Substitutions in a minibinder for a MarR family regulator

The target was a MarR family DNA-binding transcriptional regulator from Eubacteriales, possibly just one domain of it. Its site was almost entirely helical, with hydrophobic side chains flanked by charged ones. The structures and binding effects described here were computed, not measured, and may be mistaken.

Target sequence: MPKEEYSRLNTFLVDTFNVILKTEEKALSSGRFGELSIREMHIIETVCAANREGGSNRTTDIAQDQGVTPGTLTVAINRLVRKGYIRRLQDEDDKRIIRLYPTRKGEEANRHHERFHQNMVLAVTNRLDQAELETLERALEVIRTYFNSNLQEELWQSES

Starting binder, 67 residues: MTKKEKLLKVYEEALAAFKALTKYKEAIEDMMKDDDDEDYFKMLRKNIKSSKEMIKEAEEAIEKIKQ

The predicted pose of the binder on its target:
């Protein structure tokens, strides 16, 4: 692929990611839960999901799911506990394990943010036909896989 | 598949993705239309305009390959 076409593709993907992130941040900041950063909101979502159906609500497991160190997660959790969105409890059987639970306020924040995402999905599905939706899904999967696989680092290293 | 055919397929797939993602950005604009943040909408409209320019460039590249 010529360098110019690679650069345009990269610019398009970065610009698209920026729009999605900025829109999510804007929607959060203008609502009831505007004191939360987007990162804090995503942590609340992860804690709620871990407590509902799957995964583990252990602090270390939530840190792994978020792609951060336990120390980095602990700083964010301290803030969320202070703000009243999350509570910590020591595990009954192993006191070294700290489990994370949403408060009622945390659950309300999660539901509010879930509704924003549902509205965004509806807005998109109302504009796209089935073939366009399939193309969009493939494009978003490429973006997701790219960032998860660290392929950018591998390509950078092979060029040097 | 020939080298020309492979290149054309890559560009056509990229064009379809650019068009779908641009429609996604336009859906976001419509969903957010009642928000009064002028800087946000300036950013979003500039982003959509840039996306449409990239689509036009991809279309031109496809035409060159077909020649």
């Amino acid at each position: 692929m010529p360098k110019e076409e690679y650069s345009r593709l990269n610019t398009f993907l970065v610009d698209t990611f920026n729009v999605i992130l900025k829109t999510e941040e804007k929607a959060l900041s203008s609502g009831r839960f505007g004191e939360l950063s987007i990162r804090e909101m995503h942590i609340i979502e992860t804690v709620c999901a871990a407590n509902r159906e799957g995964g583990s609500n252990r602090t270390t497991d939530i840190a792994q799911d978020q792609g951060v160190t336990p120390g980095t997660l602990t700083v964010a959790i301290n803030r969320l506990v202070r703000k009243g969105y999350i509570r910590r409890l020591q595990d009954e059987d192993d006191k070294r394990i700290i489990r994370l639970y949403p408060t009622r306020k945390g659950e309300e924040a999660n539901r509010h943010h879930e509704r924003f995402h549902q509205n965004m999905v509806l807005a998109v599905t109302n504009r796209l036909d089935q073939a366009e939706l399939e193309t969009l899904e493939r494009a978003l999967e490429v973006i997701r896989t790219y960032f998860n696989s660290n392929l950018q680092e591998e390509l950078w290293q092979s060029e040097s | 598949m020939t080298k020309k055919e492979k290149l054309l397929k890559v560009y056509e797939e990229a064009l379809a993705a650019f068009k779908a993602l641009t429609k996604y950005k336009e859906a976001i604009e419509d969903m957010m239309k009642d928000d009064d943040d002028e800087d946000y909408f300036k950013m979003l409209r500039k982003n959509i305009k840039s996306s449409k320019e990239m689509i036009k460039e991809a279309e031109e590249a496809i035409e060159k390959i077909k020649q």

The binder's first helix lay along a surface running from target E5 and F12 to L136, V124 and F116. The following loop met target K26, and the second helix ran back past target T23, V19 and R8. All substitutions were in the binder, each mutant being made from the running best, initially the starting design.

1. K23Y with N47L was a probable impairment on the target. Binder K23 had formed a salt bridge with target E132, and binder N47 a hydrogen bond to the backbone of target D15. Tyrosine lacks the charge and leucine the hydrogen-bonding group, so either could have been responsible. The mutant could not be placed reliably on the target.

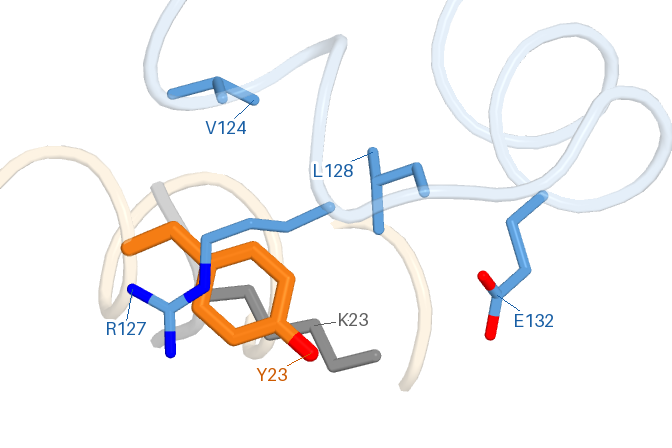
K23Y, with the old side chain in gray, the new one in orange, and target V124, R127, L128 and E132 in blue. The close-ups each come from a single predicted structure, whose polar contacts are dashed; the text goes by what most predictions agree on, which may be fewer bonds.

2. Set against the running best, the A17Y, A20L, Y40N mutant had far inferior predicted binding and no dependable bound structure. On the first helix, A17 had grazed target T135 and A139, and A20 had rested on target L136, so larger residues may have crowded that face. Y40N also shortened a second-helix side chain that had packed against and hydrogen-bonded to target T23.

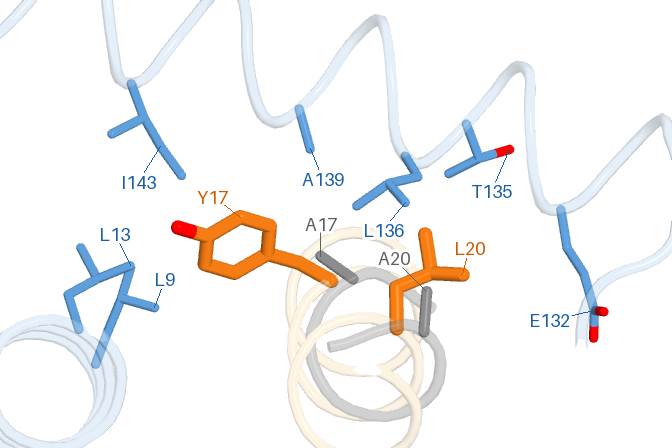
A20L and A17Y near target E132, T135, L136 and A139.

3. With L44E alone, the complex was predicted to form far less readily. This second-helix leucine had lain against target V19, and the mutant had no convincing placement. Glutamate probably paid to shed water beside a hydrophobic side chain that offered its charge nothing in return.

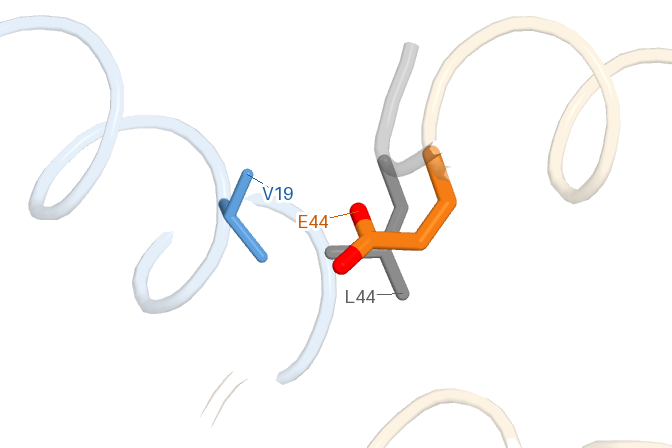
L44E beside target V19.

4. L21S, K23V and E26T together were a probable severe impairment, leaving the binding geometry unresolved. Binder L21 had nestled among target F12, T16 and L136, a space serine would fill poorly. Valine could not preserve the salt bridge to target E132, while binder E26 had only brushed target R127. The first two losses looked more serious, but neither was isolated.

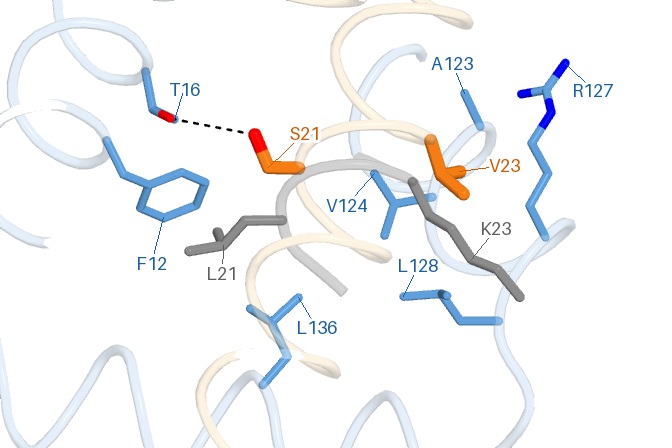
L21S and K23V with target F12, T16, L128 and L136.

5. The Y11W, A16F mutant was inferior to the running best in predicted binding. Binder Y11 had hydrogen-bonded to target E5, and binder A16 had sat just within reach of target T135. Tryptophan removed the hydroxyl and phenylalanine added bulk, but without a trustworthy model of the complex the cause stayed uncertain.

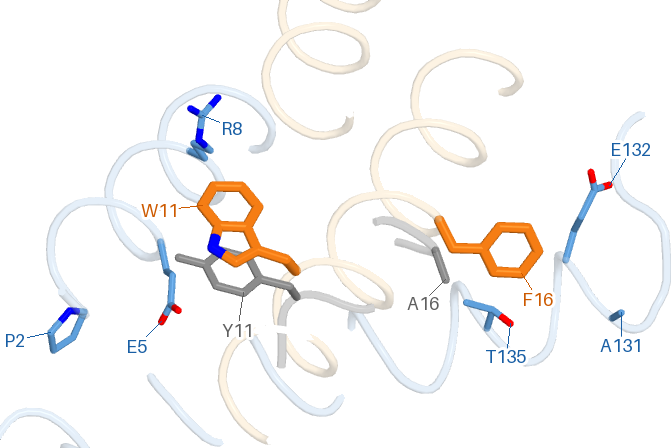
Y11W and A16F near target E5, R8, E132 and T135.

6. After A20N, L44E and E57Y, the complex was expected to form much less readily, and no clear arrangement emerged. A20N put a polar amide by target L136, and E57Y removed a second-helix salt bridge to target R8. Since L44E had been so damaging alone, this said little about its companions.

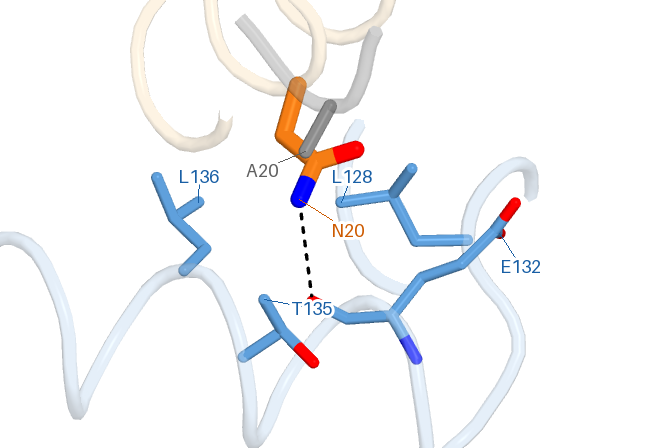
A20N with target L128, E132, T135 and L136.

7. F18I was a probable improvement on the target, and the mutant became the running best. On the first helix, phenylalanine had touched target L9 and F12, whereas isoleucine touched only F12. Binder D35 came to pack against target K26, while binder N47 and M54 lost their packing with target D15 and T11, respectively. These contacts did not explain the gain, though they suggested that reaching L9 was dispensable.

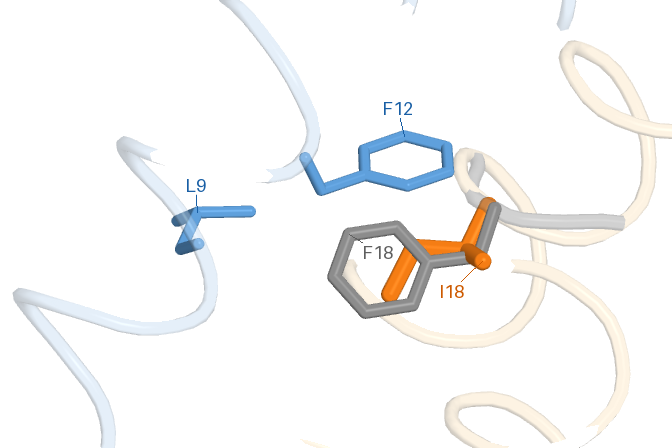
F18I beside target L9 and F12.

8. The Y24R, M31F, D37I mutant bound far more weakly than the running best in the prediction, with no reliable orientation. Binder Y24 had lain among target I20, M120, V124 and L136, unpromising surroundings for a charged arginine. M31F placed a rigid ring near target F116, and D37I removed a salt bridge from the binder's loop to target K26. Their separate effects were unknown.

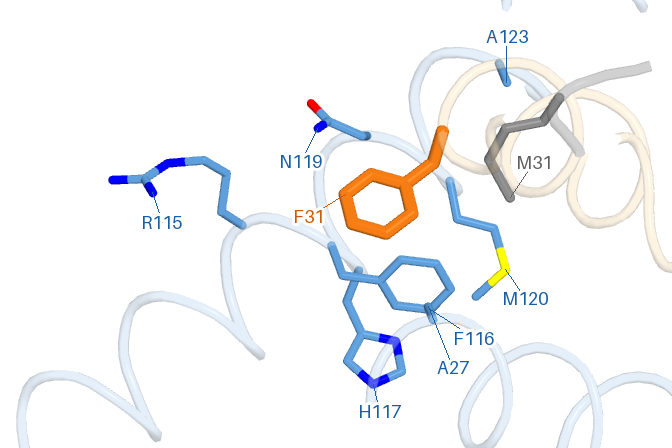
M31F, laid onto the earlier design's pose, with target F116, N119, M120 and A123.

9. With A27F and M32L, the complex was predicted to form far less readily and could not be modelled with confidence. Binder A27 had fitted against target A123, V124 and R127, where a phenyl ring may have had no room. Binder M32 had reached target T23 and K26, and branched leucine might have followed that path less easily.

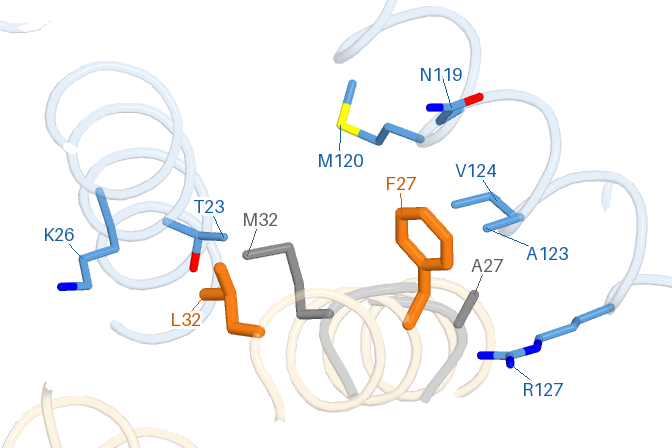
A27F and M32L with target T23, K26, A123, V124 and R127.

10. A17S with E57M was a probable improvement, and both joined F18I in the running best. Serine, like alanine, only skimmed target T135 and A139. Methionine exchanged the salt bridge with target R8 for packing, plausibly along the arginine's hydrocarbon stem, and binder N47 regained its packing on target D15. The salt bridge appeared replaceable, though neither substitution could be credited alone.

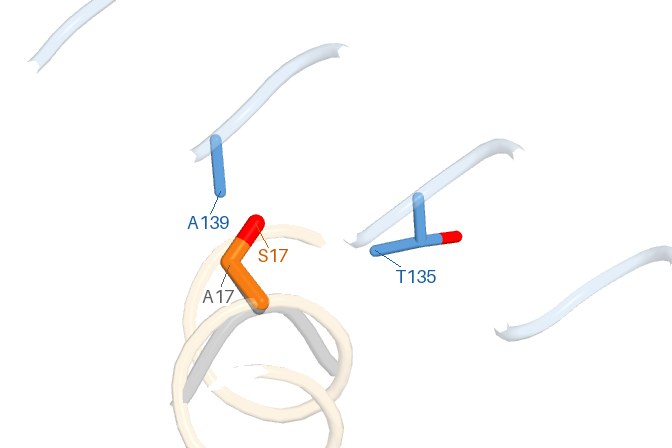
A17S near target T135 and A139.

11. The I18Y, M31F, Y40F mutant was superior in predicted binding and became the running best. Binder Y18 kept the contact with target F12. Binder F31 met target F116, N119, M120 and A123 as methionine had, perhaps covering them more fully. Binder F40 stayed against target K22 and K26 but gave up T23, hydrogen bond included. Nearby, binder M32 shifted from target T23 to F116, and binder M43 reached target V19. The gain belonged to the set, but it suggested that M31F had not been the main problem in mutant 8.

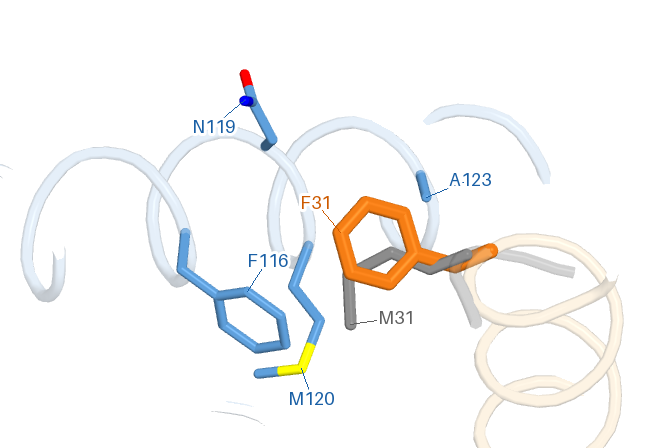
M31F with target F116, N119, M120 and A123.

12. Given Y24F, A27V and M32A, the complex was expected to form much less readily. Binder F24 retained tyrosine's packing on target I20, V124 and L136. Binder V27 added target A123, which binder F31 lost, hinting at crowding. Binder A32 no longer reached target F116 and scarcely met K26. That lost packing was a plausible cause, although the missing hydroxyl at position 24 could also have mattered.

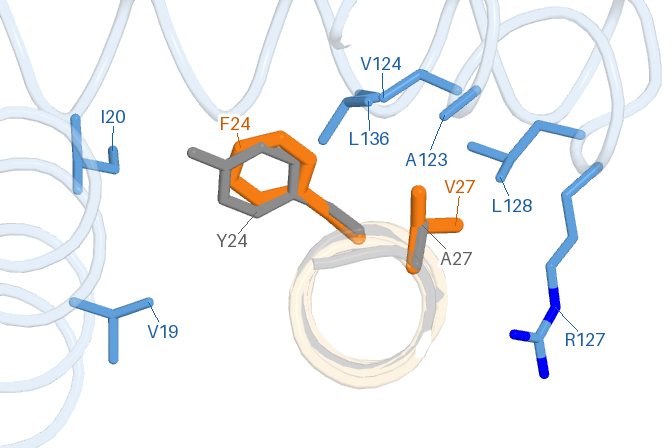
Y24F and A27V with target I20, A123, V124, R127 and L136.

13. L21E with A27S was a probable severe impairment, and no credible bound structure resulted. In the running best, binder L21 occupied a hydrophobic pocket formed by target F12, L136, A139, L140 and I143. Burying a carboxylate there was likely more costly than adding a serine hydroxyl beside target V124 and R127.

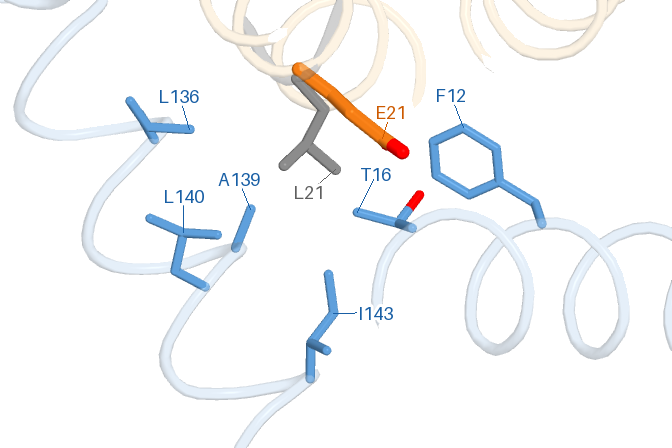
L21E, laid onto the earlier design's pose, among target F12, L136, A139, L140 and I143.

14. Against the running best, the Y24R, K25E, M54K mutant had far inferior predicted binding, and its placement was uncertain. Arginine again replaced the ring beside target I20, V124 and L136. K25E reversed the charge of a side chain hydrogen-bonded to target T16. M54K put a positive charge where methionine had packed against target F12 and the likewise positive R8. Any of these could have hurt.

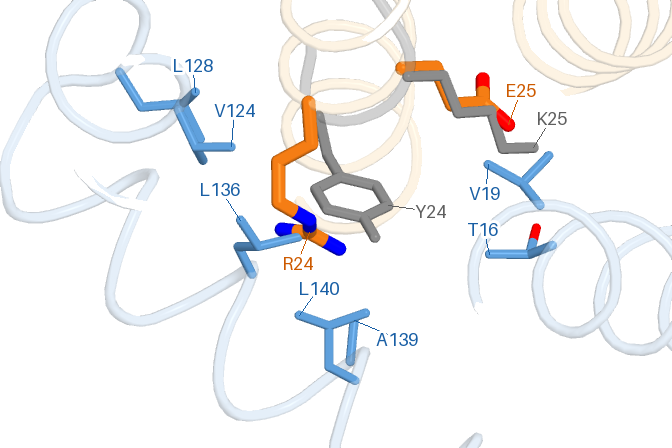
Y24R and K25E, laid onto the earlier design's pose, with target T16, V19, V124 and L136.

15. With L21W and I28N, the complex was predicted to form far less readily. Tryptophan reached target T16 and I20 but lost I143, and neighboring binder Y24 lost target L136, suggesting that the large ring disturbed the fit. Binder N28 kept target T23 but lacked isoleucine's hydrophobic contact with M120. New packing on target T23 and K26 elsewhere apparently did not compensate.

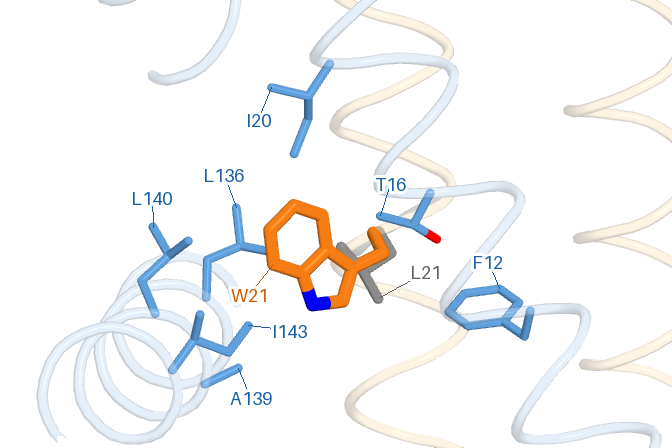
L21W among target F12, T16, I20, L136, A139 and L140.

16. Y24H with F31L was a probable severe impairment. Histidine left target I20 and reached M120 and L140, setting a more polar ring in hydrophobic surroundings. Leucine kept target N119 and M120 but lost F116 and A123, and binder M32 also lost F116. As in mutant 12, thinner coverage of target F116 accompanied the decline, without being proven its cause.

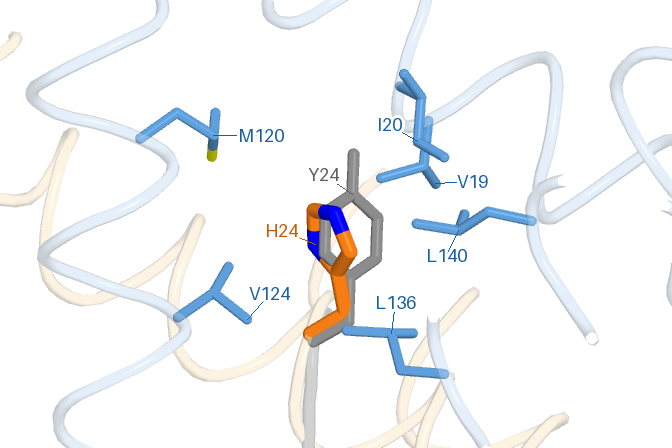
Y24H with target I20, M120, V124, L136 and L140.

17. The Y11D, K25E, D30P mutant was far inferior to the running best in computed binding and had no well-defined position on the target. Aspartate replaced a hydrogen bond to target E5 with possible repulsion, and glutamate could not donate lysine's hydrogen bond to target T16. Binder D30 had hardly contacted target R127, but proline there could have distorted the first helix.

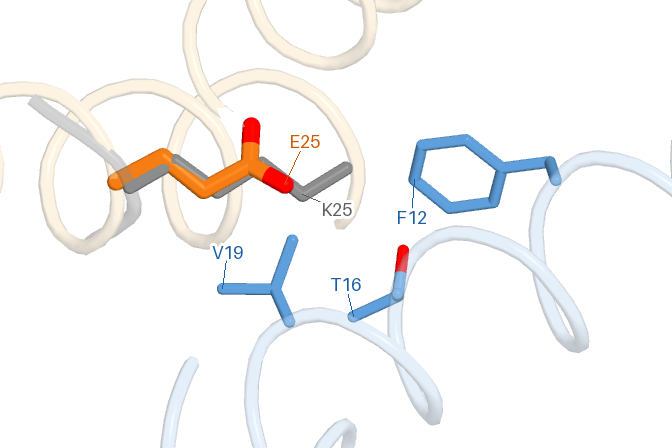
K25E, laid onto the earlier design's pose, with target F12, T16 and V19.

18. After K25V, F40D and M54Q, the complex was expected to form much less readily, and its geometry was unreliable. Valine could not hydrogen-bond to target T16, and glutamine made the contact with target R8 and F12 more polar. Aspartate might have attracted target K22 and K26, but it removed the ring that had packed against them. Any attraction was apparently outweighed by the combined losses.

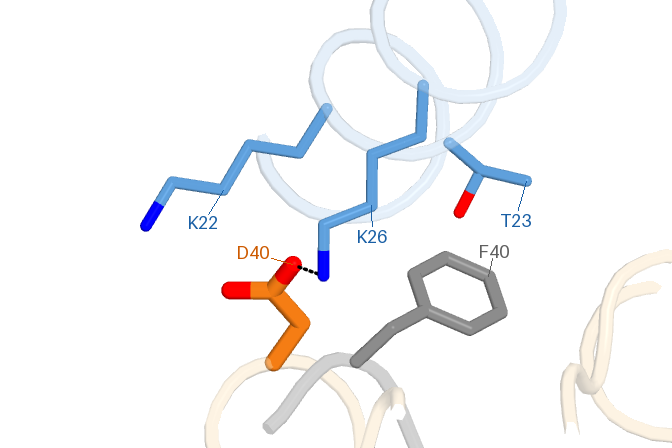
F40D beside target K22, T23 and K26.

19. A20S with M43E was a probable severe impairment. Serine kept alanine's packing on target T135 and L136 and added a hydrogen bond to the backbone of target E132. Glutamate held no stable contact where methionine had lain against target V19 and K22. This pointed to M43E, echoing L44E, though a cost from burying the serine could not be excluded.

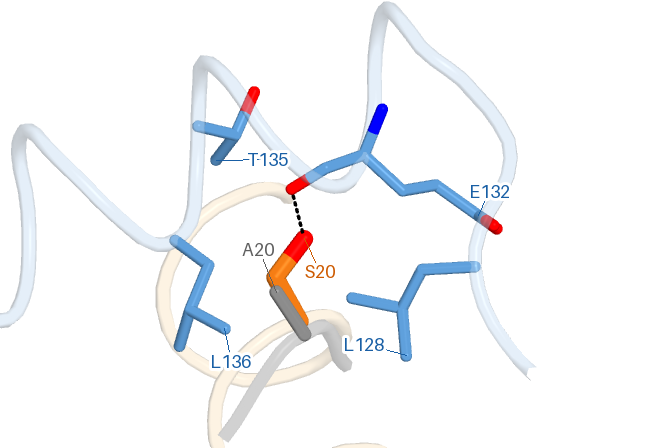
A20S with target L128, E132, T135 and L136.

The overall best was mutant 11, which differed from the start by A17S, F18Y, M31F, Y40F and E57M. Its interface was confidently modelled, and its predicted binding was far better than the starting design's.

Final binder: MTKKEKLLKVYEEALASYKALTKYKEAIEDFMKDDDDEDFFKMLRKNIKSSKEMIKMAEEAIEKIKQ

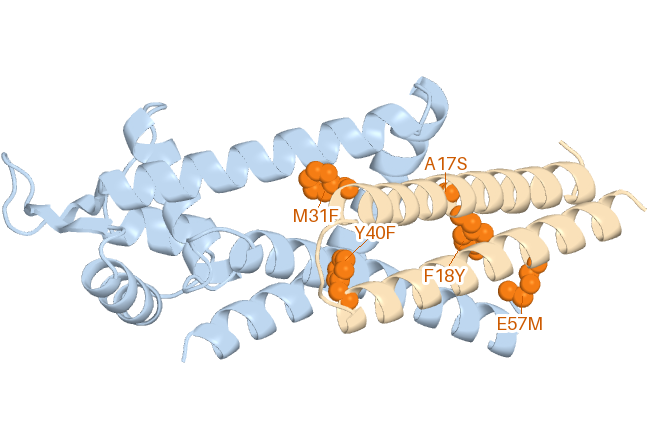
The final complex, with the target in pale blue, the binder in pale orange, and side chains that differ from the start as orange spheres.

The predictions favored a closely fitted hydrophobic core, although most positions were tested only in combination. On the binder's first helix, that meant L21 in the pocket by target F12 and L140, Y24 against target I20, V124 and L136, and I28, F31 and M32 over target M120 and F116. Small side chains suited binder positions 17, 20 and 27, and isoleucine or tyrosine served at 18. On the second helix, the favored residues were F40 along target K22 and K26, M43 and L44 over target V19, and M54 and M57 by target R8.

Around that core, the favored design kept hydrogen bonds from binder Y11 to target E5 and binder K25 to target T16, with salt bridges from binder K23 to target E132 and binder D35 and D37 to target K26. The predictions argued most directly against glutamate at binder position 44. More tentatively, they disfavored charged or polar residues at 21, 24 and 43, added bulk at 20, 21 and 27, and smaller side chains over target F116.